Target: mitochondrial hydroxymethylglutaryl-CoA lyase.

Target sequence: YVRFFSVSWQVAAGAREVSIFGAASELFTKKNINCSIEESLERFRDVLSAAKEASIPVRGYVSCVLGCPYEGKIAPSKVAEVSKKMYAMGCYEISLGDTIGVGTPGDMKEMLSAVMKEVPVEALAVHCHDTYGQALANTLVALQMGVSVVDSSVAGLGGCPYAQGASGNVATEDMVYMLHGLGIHTGVELPKLLEAGAFICKTLNRRTNSKVAQALCKL

Starting minibinder sequence: GDFEVREIEVDDETFYLLFMFDEDGRLMSAEVFDKDGDPPENLLVELENEEDEDGNPVVRIVEVKLLR

This is the structural model for those sequences.
Amino acid sequence: YVRFFSVSWQVAAGAREVSIFGAASELFTKKNINCSIEESLERFRDVLSAAKEASIPVRGYVSCVLGCPYEGKIAPSKVAEVSKKMYAMGCYEISLGDTIGVGTPGDMKEMLSAVMKEVPVEALAVHCHDTYGQALANTLVALQMGVSVVDSSVAGLGGCPYAQGASGNVATEDMVYMLHGLGIHTGVELPKLLEAGAFICKTLNRRTNSKVAQALCKL
Amino acid sequence: GDFEVREIEVDDETFYLLFMFDEDGRLMSAEVFDKDGDPPENLLVELENEEDEDGNPVVRIVEVKLLR
């Protein structure tokens, strides 16, 4: 059973959850929040302490796990180190984000192999951007390695901020189509998901980024 | 599974909530988009599952705020 999760807000059983947004890149962290990775982890400890007192689960997100727009390649051991620290601080789940979408299946396998030595696979999610068309393939690798949580967005909404003209989030419709072909239960009725995607795209005056939705519109 | 879209306003900014329900009518996912279709980074949405008078699933927004 695979759970879907939208990038920047959370509904956990009972509608209360907080996310913290870390990164595996020193330059990415410096440019986005003007501190080092270690300083960002100290700030997150305060959030986790407050959330624990309020009995609110905290989900950790790690940016740049397959590459950084400023540093380039990111060592799998660095991703594992950051993920381990966030998990040890109390994050119930760590989402591993290919922020610029440069990762390939081999990169995903290498990175996940390192992270899984430090964080149980049951606590991992993957967040693949489709900038170079690899998000479904990378996600399939993660699923085959035992990851059971996938981040996606209906109609593939949410652009990639680091690649002009590129797609961002993998489309939930495309993901569900693949998962159903694998015989995996998702709780999603694909026709209803397609209606939702069409509705939100019309509301936002946007074209869908979902290939499944595009194919079915040709009639 | 069905879906519902709601428009909300927080600090003079418009956001859209998209709710997806499973075949049992339980909230399966909820996504938030700003007016440009991008996910907001620091928006908290607290939800409660309810049913209307006909037994259809309805989601009530309990709290919405920007996190700093």
């Amino acid at each position: 059973y695979v759970r879907f999760f939208s990038v920047s807000w959370q509904v956990a059983a009972g509608a209360r959850e907080v996310s913290i947004f870390g990164a595996a890149s020193e330059l990415f962290t410096k440019k986005n929040i003007n501190c080092s990775i270690e300083e960002s982890l100290e700030r997150f400890r305060d959030v986790l302490s407050a959330a624990k007192e309020a009995s609110i689960p905290v989900r950790g997100y790690v940016s740049c796990v397959l590459g950084c727009p400023y540093e380039g390649k990111i060592a799998p051991s660095k991703v594992a180190e950051v993920s381990k620290k966030m998990y040890a601080m109390g994050c119930y789940e760590i989402s591993l984000g290919d922020t610029i979408g440069v990762g390939t299946p081999g990169d995903m396998k290498e990175m996940l192999s390192a992270v899984m030595k430090e964080v149980p696979v049951e606590a991992l999610a993957v967040h693949c951007h489709d900038t170079y068309g690899q998000a479904l393939a990378n996600t399939l690798v993660a699923l085959q390695m035992g990851v059971s949580v996938v981040d996606s967005s209906v109609a593939g909404l949410g652009g990639c901020p680091y690649a002009q003209g590129a797609s961002g989030n993998v489309a939930t419709e495309d993901m569900v189509y693949m998962l159903h072909g694998l015989g995996i239960h998702t709780g999603v009725e694909l026709p209803k998901l397609l209606e939702a995607g069409a509705f939100i795209c019309k509301t936002l005056n946007r074209r869908t980024n979902s290939k499944v939705a595009q194919a079915l519109c040709k009639l | 599974g069905d879906f519902e879209v709601r428009e909300i306003e927080v600090d003079d900014e418009t956001f859209y909530l998209l709710f997806m329900f499973d075949e049992d009518g339980r909230l399966m996912s909820a996504e938030v988009f700003d007016k440009d279709g991008d996910p907001p980074e620091n928006l908290l949405v607290e939800l409660e599952n309810e049913e209307d008078e006909d037994g259809n699933p309805v989601v009530r927004i309990v709290e919405v705020k920007l996190l700093r």

All structures and binding outcomes described here were predicted computationally, and none was measured.

## Candidate 1

Met28Gln + Pro39His improved predicted binding over the starting design. In the binder's third strand, Met28 had rested against target Val188, whereas Gln28 hydrogen-bonded to the backbone of target Gly187. The loop residue Pro39 had touched only target Gly158. Histidine kept that contact, reached target Val7 and Ser8, and hydrogen-bonded to Ser153.

Both new side chains found polar partners, which may explain the gain, though neither was tested alone. This candidate became the reference, the design on which further swaps were made.

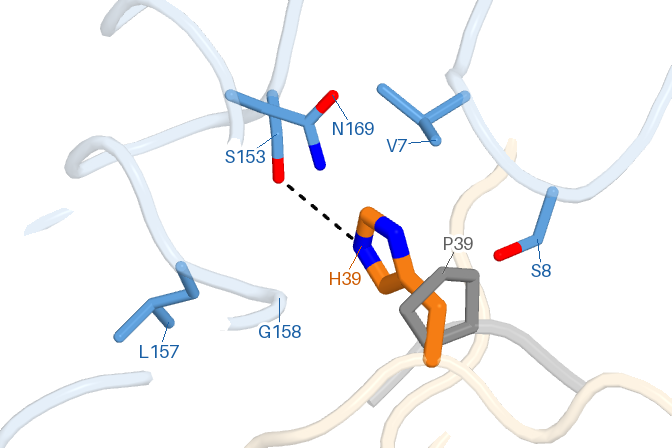
Pro39His near target Val7, Ser8, Ser153 and Gly158, with the old side chain gray, the new one orange and target residues blue. Each close-up shows one of several predicted models, with close polar atoms joined by dashes; the discussion ignores those that don't recur across predictions.

## Candidate 2

Phe3Leu + Tyr16His + Glu31Pro greatly reduced predicted binding, and the binder could not be placed reliably. In the reference, Phe3 lay against target Glu195, Ala196 and Phe199, Tyr16 covered target Thr203 and Leu204, and Glu31 hydrogen-bonded to target Ser153 and Val154. Proline cannot supply those bonds and tends to disrupt strands, but shrinking the two aromatic residues may also have contributed.

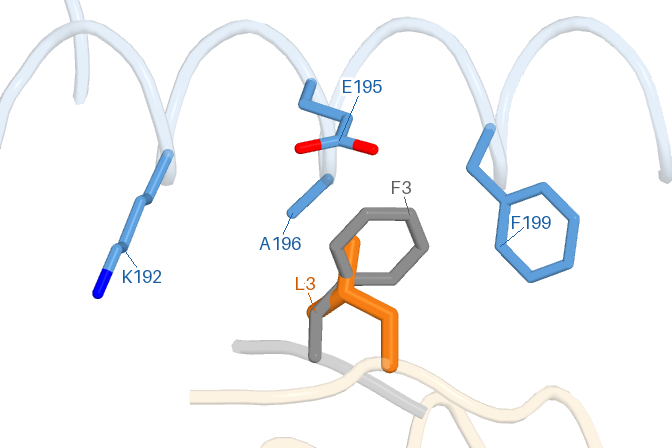
Phe3Leu beside target Lys192, Glu195, Ala196 and Phe199.

## Candidate 3

Phe3Trp was predicted to strengthen binding and was carried forward. This first-strand position kept its packing against Glu195, Ala196 and Phe199 on a target helix and added a hydrogen bond to Glu195. Tryptophan probably suited the site because it combines a broad aromatic face with an NH donor, which phenylalanine lacks. Elsewhere, binder Gln28 gained a hydrogen bond to the backbone of target Thr186.

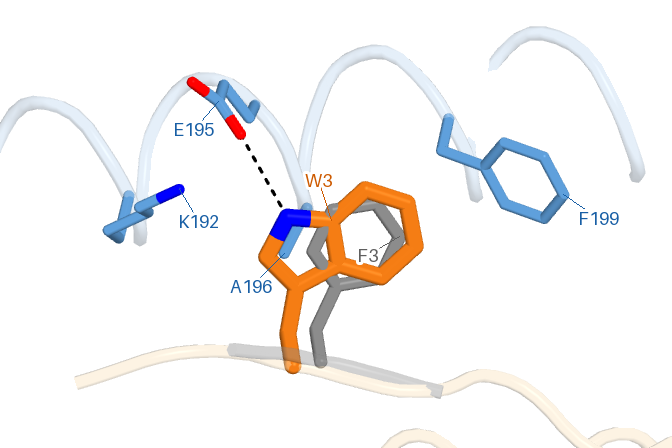
Phe3Trp with target Lys192, Glu195, Ala196 and Phe199.

## Candidate 4

With Glu31Val, predicted binding fell far below the reference. From the third strand, glutamate had hydrogen-bonded to target Ser153 and the backbone of Val154. Valine only grazed target Ser6, and the backbone bond from binder Ala30 to that serine disappeared. Valine generally fits strands well, so the likely problem was a side chain too short and nonpolar to replace the carboxylate.

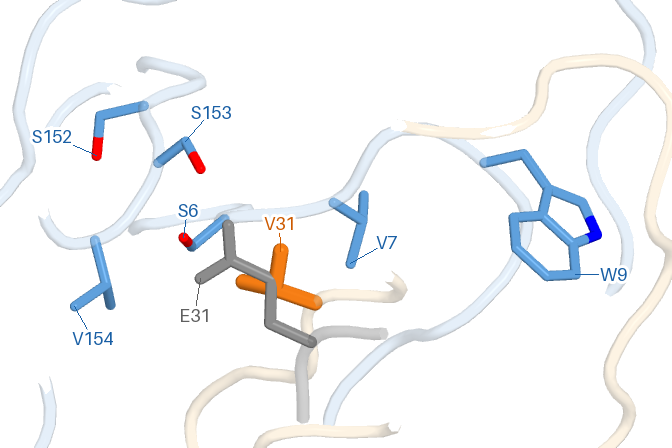
Glu31Val among target Ser6, Trp9, Ser153 and Val154.

## Candidate 5

Gly37Ala left predicted binding essentially unchanged, so glycine stayed. The binder loop retained its backbone hydrogen bond with target Gly158, and the added methyl group met target Leu204 and Arg206. There appeared to be room for a small side chain, but the extra packing brought no clear benefit.

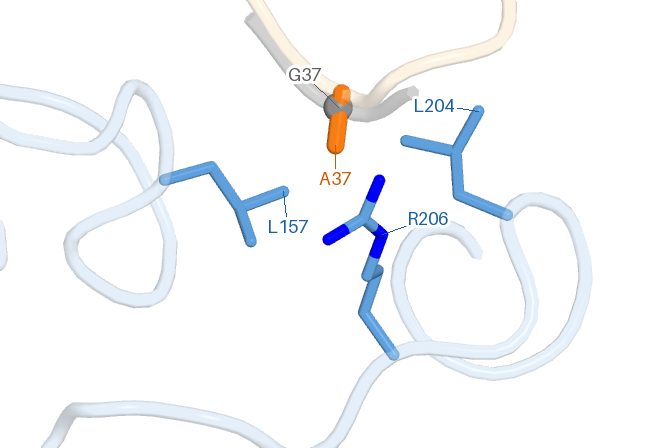
Gly37Ala next to target Leu157, Leu204 and Arg206.

## Candidate 6

Predicted binding was about the same with Met20Phe, which was not kept. Methionine in the second strand had contacted target Leu193 and Ala196, and phenylalanine also reached Val154. Meanwhile, binder Gln28 lost its bond to target Thr186. This hydrophobic patch seemed to accept either a flexible chain or an aromatic ring.

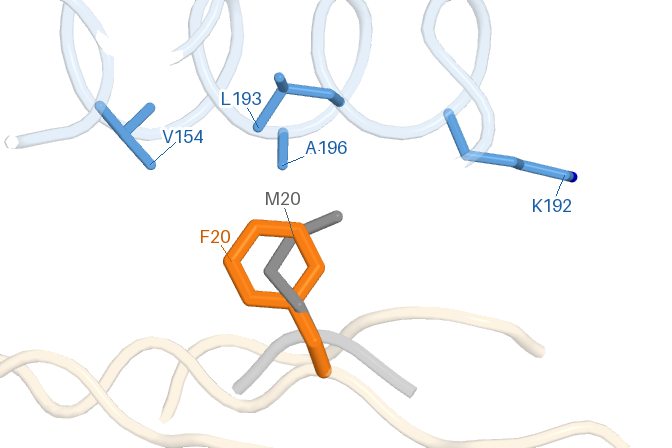
Met20Phe near target Val154, Lys192, Leu193 and Ala196.

## Candidate 7

Trp3Ile was predicted to weaken binding sharply. Isoleucine sat against target Lys192, Leu193 and Ala196, giving up Phe199 and the hydrogen bond to Glu195. Other contacts shifted too: binder Met20 moved from target Leu193 to Val188, and binder Phe33 lost target Leu204.

New hydrogen bonds from binder Gly1 to target Gly187 and from binder Glu23 to target His185 did not compensate. The changes suggested that a large ring at position 3 helped seat the binder along the helix.

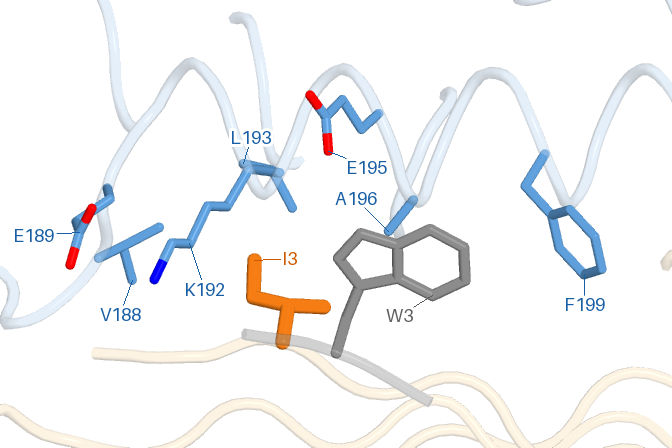
Trp3Ile with target Lys192, Leu193, Glu195, Ala196 and Phe199.

## Candidate 8

Glu31Leu + Gly37Phe caused a large reduction in predicted binding and left no dependable bound structure. Leucine is closer to glutamate in length than valine is, but its side chain likewise cannot hydrogen-bond to target Ser153 or Val154. Phenylalanine might also have crowded the binder loop beside target Gly158, where alanine had fitted. The two effects could not be separated.

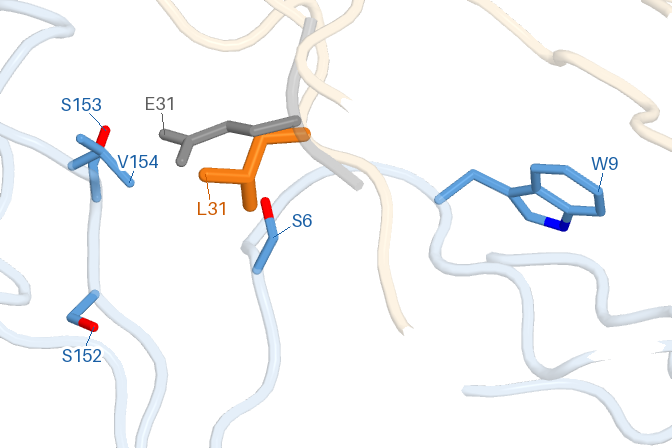
Glu31Leu beside target Ser6, Trp9, Ser153 and Val154.

## Candidate 9

For Glu31Pro + Val32Ile + Val45Thr, predicted binding was much reduced, and the binder's placement was uncertain. In the reference, the Val32 backbone had bonded to target Ser8, and fourth-strand Val45 had leaned on target Val11. Isoleucine added bulk at the first site and threonine added polarity at the second. Losing the Glu31 carboxylate was a plausible cause given candidate 4, although it was not isolated here.

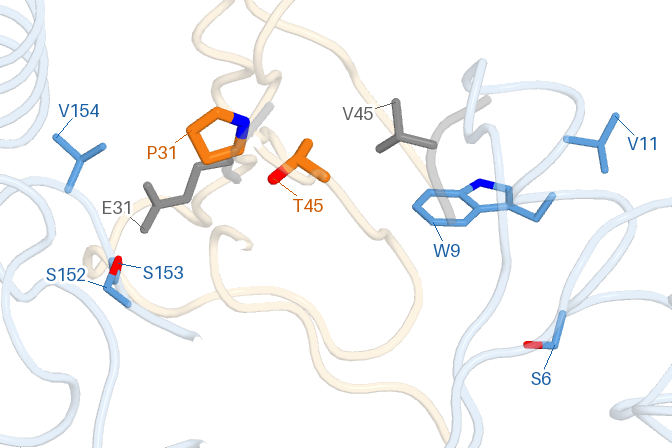
Glu31Pro and Val45Thr with target Ser6, Val11, Ser153 and Val154.

## Candidate 10

Leu44Phe made no appreciable difference to predicted binding, and the reference stood. Both side chains at this fourth-strand position merely brushed target Gln10, so the ring apparently found little to cover. Binder Ala30 lost its backbone bond to target Ser6 without evident cost.

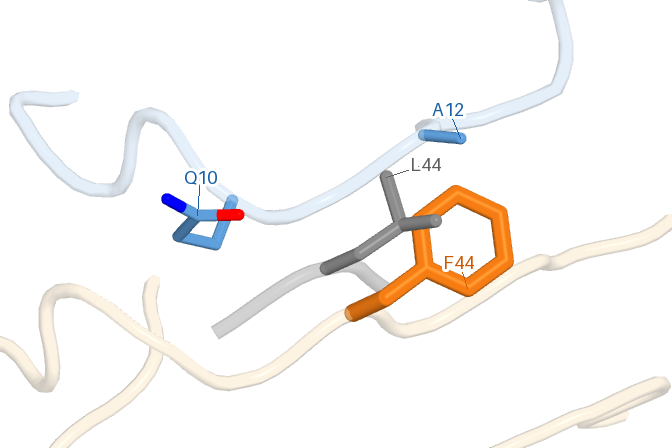
Leu44Phe near target Gln10 and Ala12.

## Candidate 11

After Gly1Ser, predicted binding was effectively unchanged, and the candidate was set aside. The binder's terminal glycine had made a backbone hydrogen bond to target Glu189, while serine only skimmed target Lys192. Binder Ala30 also lost its bond to target Ser6, and binder Leu47 its packing against target Val11, suggesting that these contacts were dispensable here.

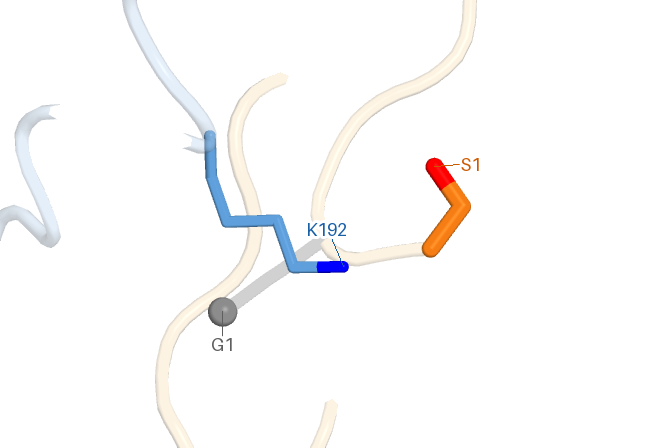
Gly1Ser near target Lys192, with the old binder superimposed on the new pose.

## Candidate 12

Leu18Asn + Phe33Val + Glu46Asp strongly reduced predicted binding. Second-strand Leu18 had nestled against target Val154, which the polar asparagine hardly reached. In the third strand, Val33 retained target Leu157 and Ile200 but lost Leu204. In the fourth, the shorter Asp46 did not maintain the salt bridge to target Arg16. Thinner hydrophobic coverage was a reasonable explanation, but all three swaps lost contacts and none could be blamed alone.

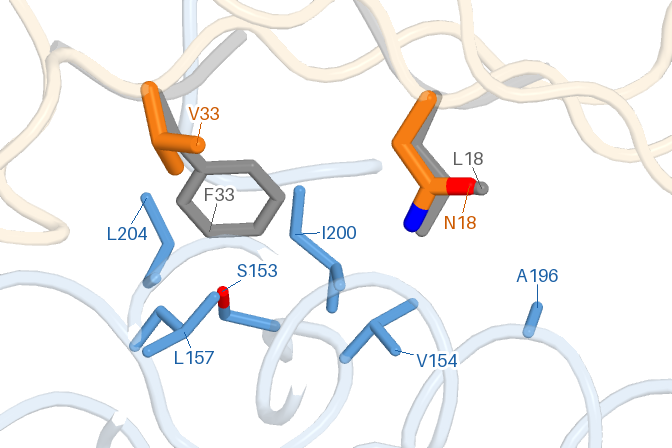
Phe33Val and Leu18Asn among target Val154, Leu157, Ala196, Ile200 and Leu204.

## Candidate 13

Gly1Ser + Phe19Ile + Leu44Phe improved predicted binding, and all three swaps entered the reference. This time Ser1 preserved the backbone bond to target Glu189, and Phe44 settled against target Ala12, although binder Gln28 lost its bond to target Thr186. Position 19, in the second strand, had no persistent target contact before or after.

Gly1Ser and Leu44Phe had each been neutral alone. Ile19 may have adjusted the binder's own packing, or the swaps may have worked together; the contacts did not settle this.

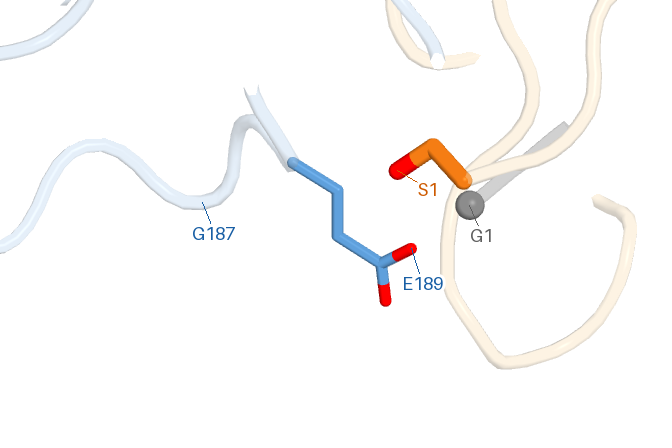
Gly1Ser beside target Gly187 and Glu189.

## Candidate 14

Asp38Tyr + Val45Pro + Glu46Tyr was predicted to weaken binding severely, and no trustworthy complex emerged. In the current reference, binder Asp38 and Glu46 made only glancing contact with target Gly158 and Ala12, respectively. Val45, however, formed backbone hydrogen bonds with target Gln10 and Ala12. Proline lacks a backbone NH and could have broken that strand pairing, though the two bulky tyrosines could not be ruled out.

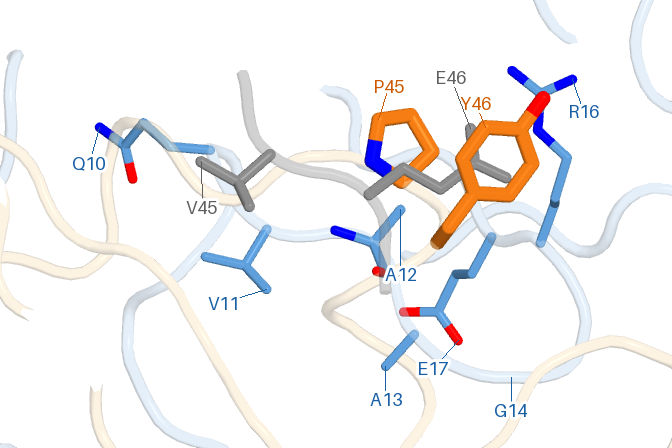
Glu46Tyr and Val45Pro near target Gln10, Val11, Ala12 and Arg16, with the variant superimposed on the earlier design's pose.

## Candidate 15

Leu17Phe + Leu47Tyr left predicted binding roughly unchanged and was not adopted. Second-strand position 17 lost a marginal contact with target Val11. Fourth-strand Leu47 had lain against that valine and made backbone bonds with target Ala12 and Gly14, whereas tyrosine only grazed Gln10 and Gly14. The contacts did not explain why these losses cost so little.

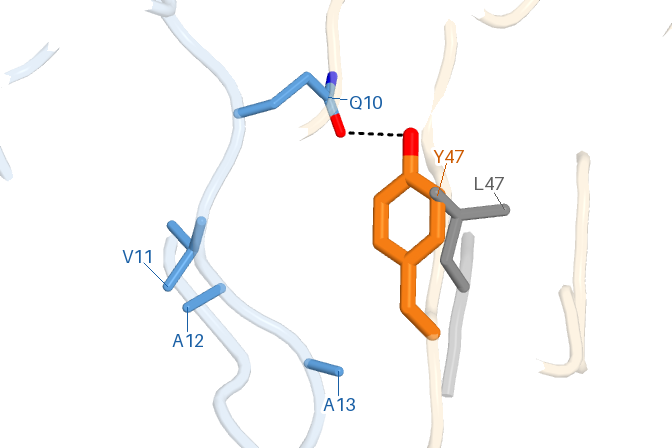
Leu47Tyr alongside target Gln10, Val11, Ala12 and Ala13.

## Final design

Candidate 13 was the best design overall, with a confidently modelled interface and predicted binding far improved over the start. It carried Gly1Ser + Phe3Trp + Phe19Ile + Met28Gln + Pro39His + Leu44Phe.

Final sequence: SDWEVREIEVDDETFYLLIMFDEDGRLQSAEVFDKDGDHPENLFVELENEEDEDGNPVVRIVEVKLLR

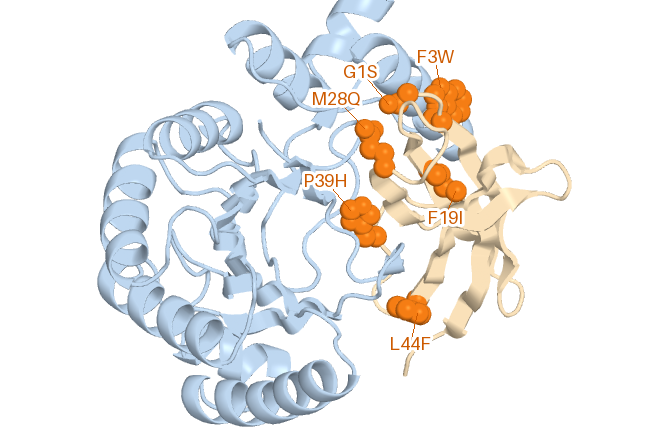
The whole final complex, with the target pale blue, the binder pale orange and side chains that differ from the start as orange spheres.

## What the predictions favored

Single swaps gave the clearest evidence at binder positions 3 and 31. The predictions favored a large aromatic residue at 3, preferably tryptophan, which covered target Phe199 and bonded to Glu195. At 31 they favored glutamate, bonded to target Ser153 and the Val154 backbone.

Binder Tyr16, Leu18, Met20 and Phe33 covered a hydrophobic surface including target Val154, Leu157, Leu193, Ile200 and Leu204, while the fourth strand paired with the target backbone around Gln10 and Ala12. Polar Gln28 and His39 were favored as a pair, and Ser1, Ile19 and Phe44 as a group.

The predictions argued against isoleucine at 3 and nonpolar replacements at 31. On the weaker evidence of combined swaps, they also disfavored proline in the contacting strands and smaller or more polar residues over the hydrophobic surface. Extra packing alone, as at positions 20 and 37, did not improve predicted binding.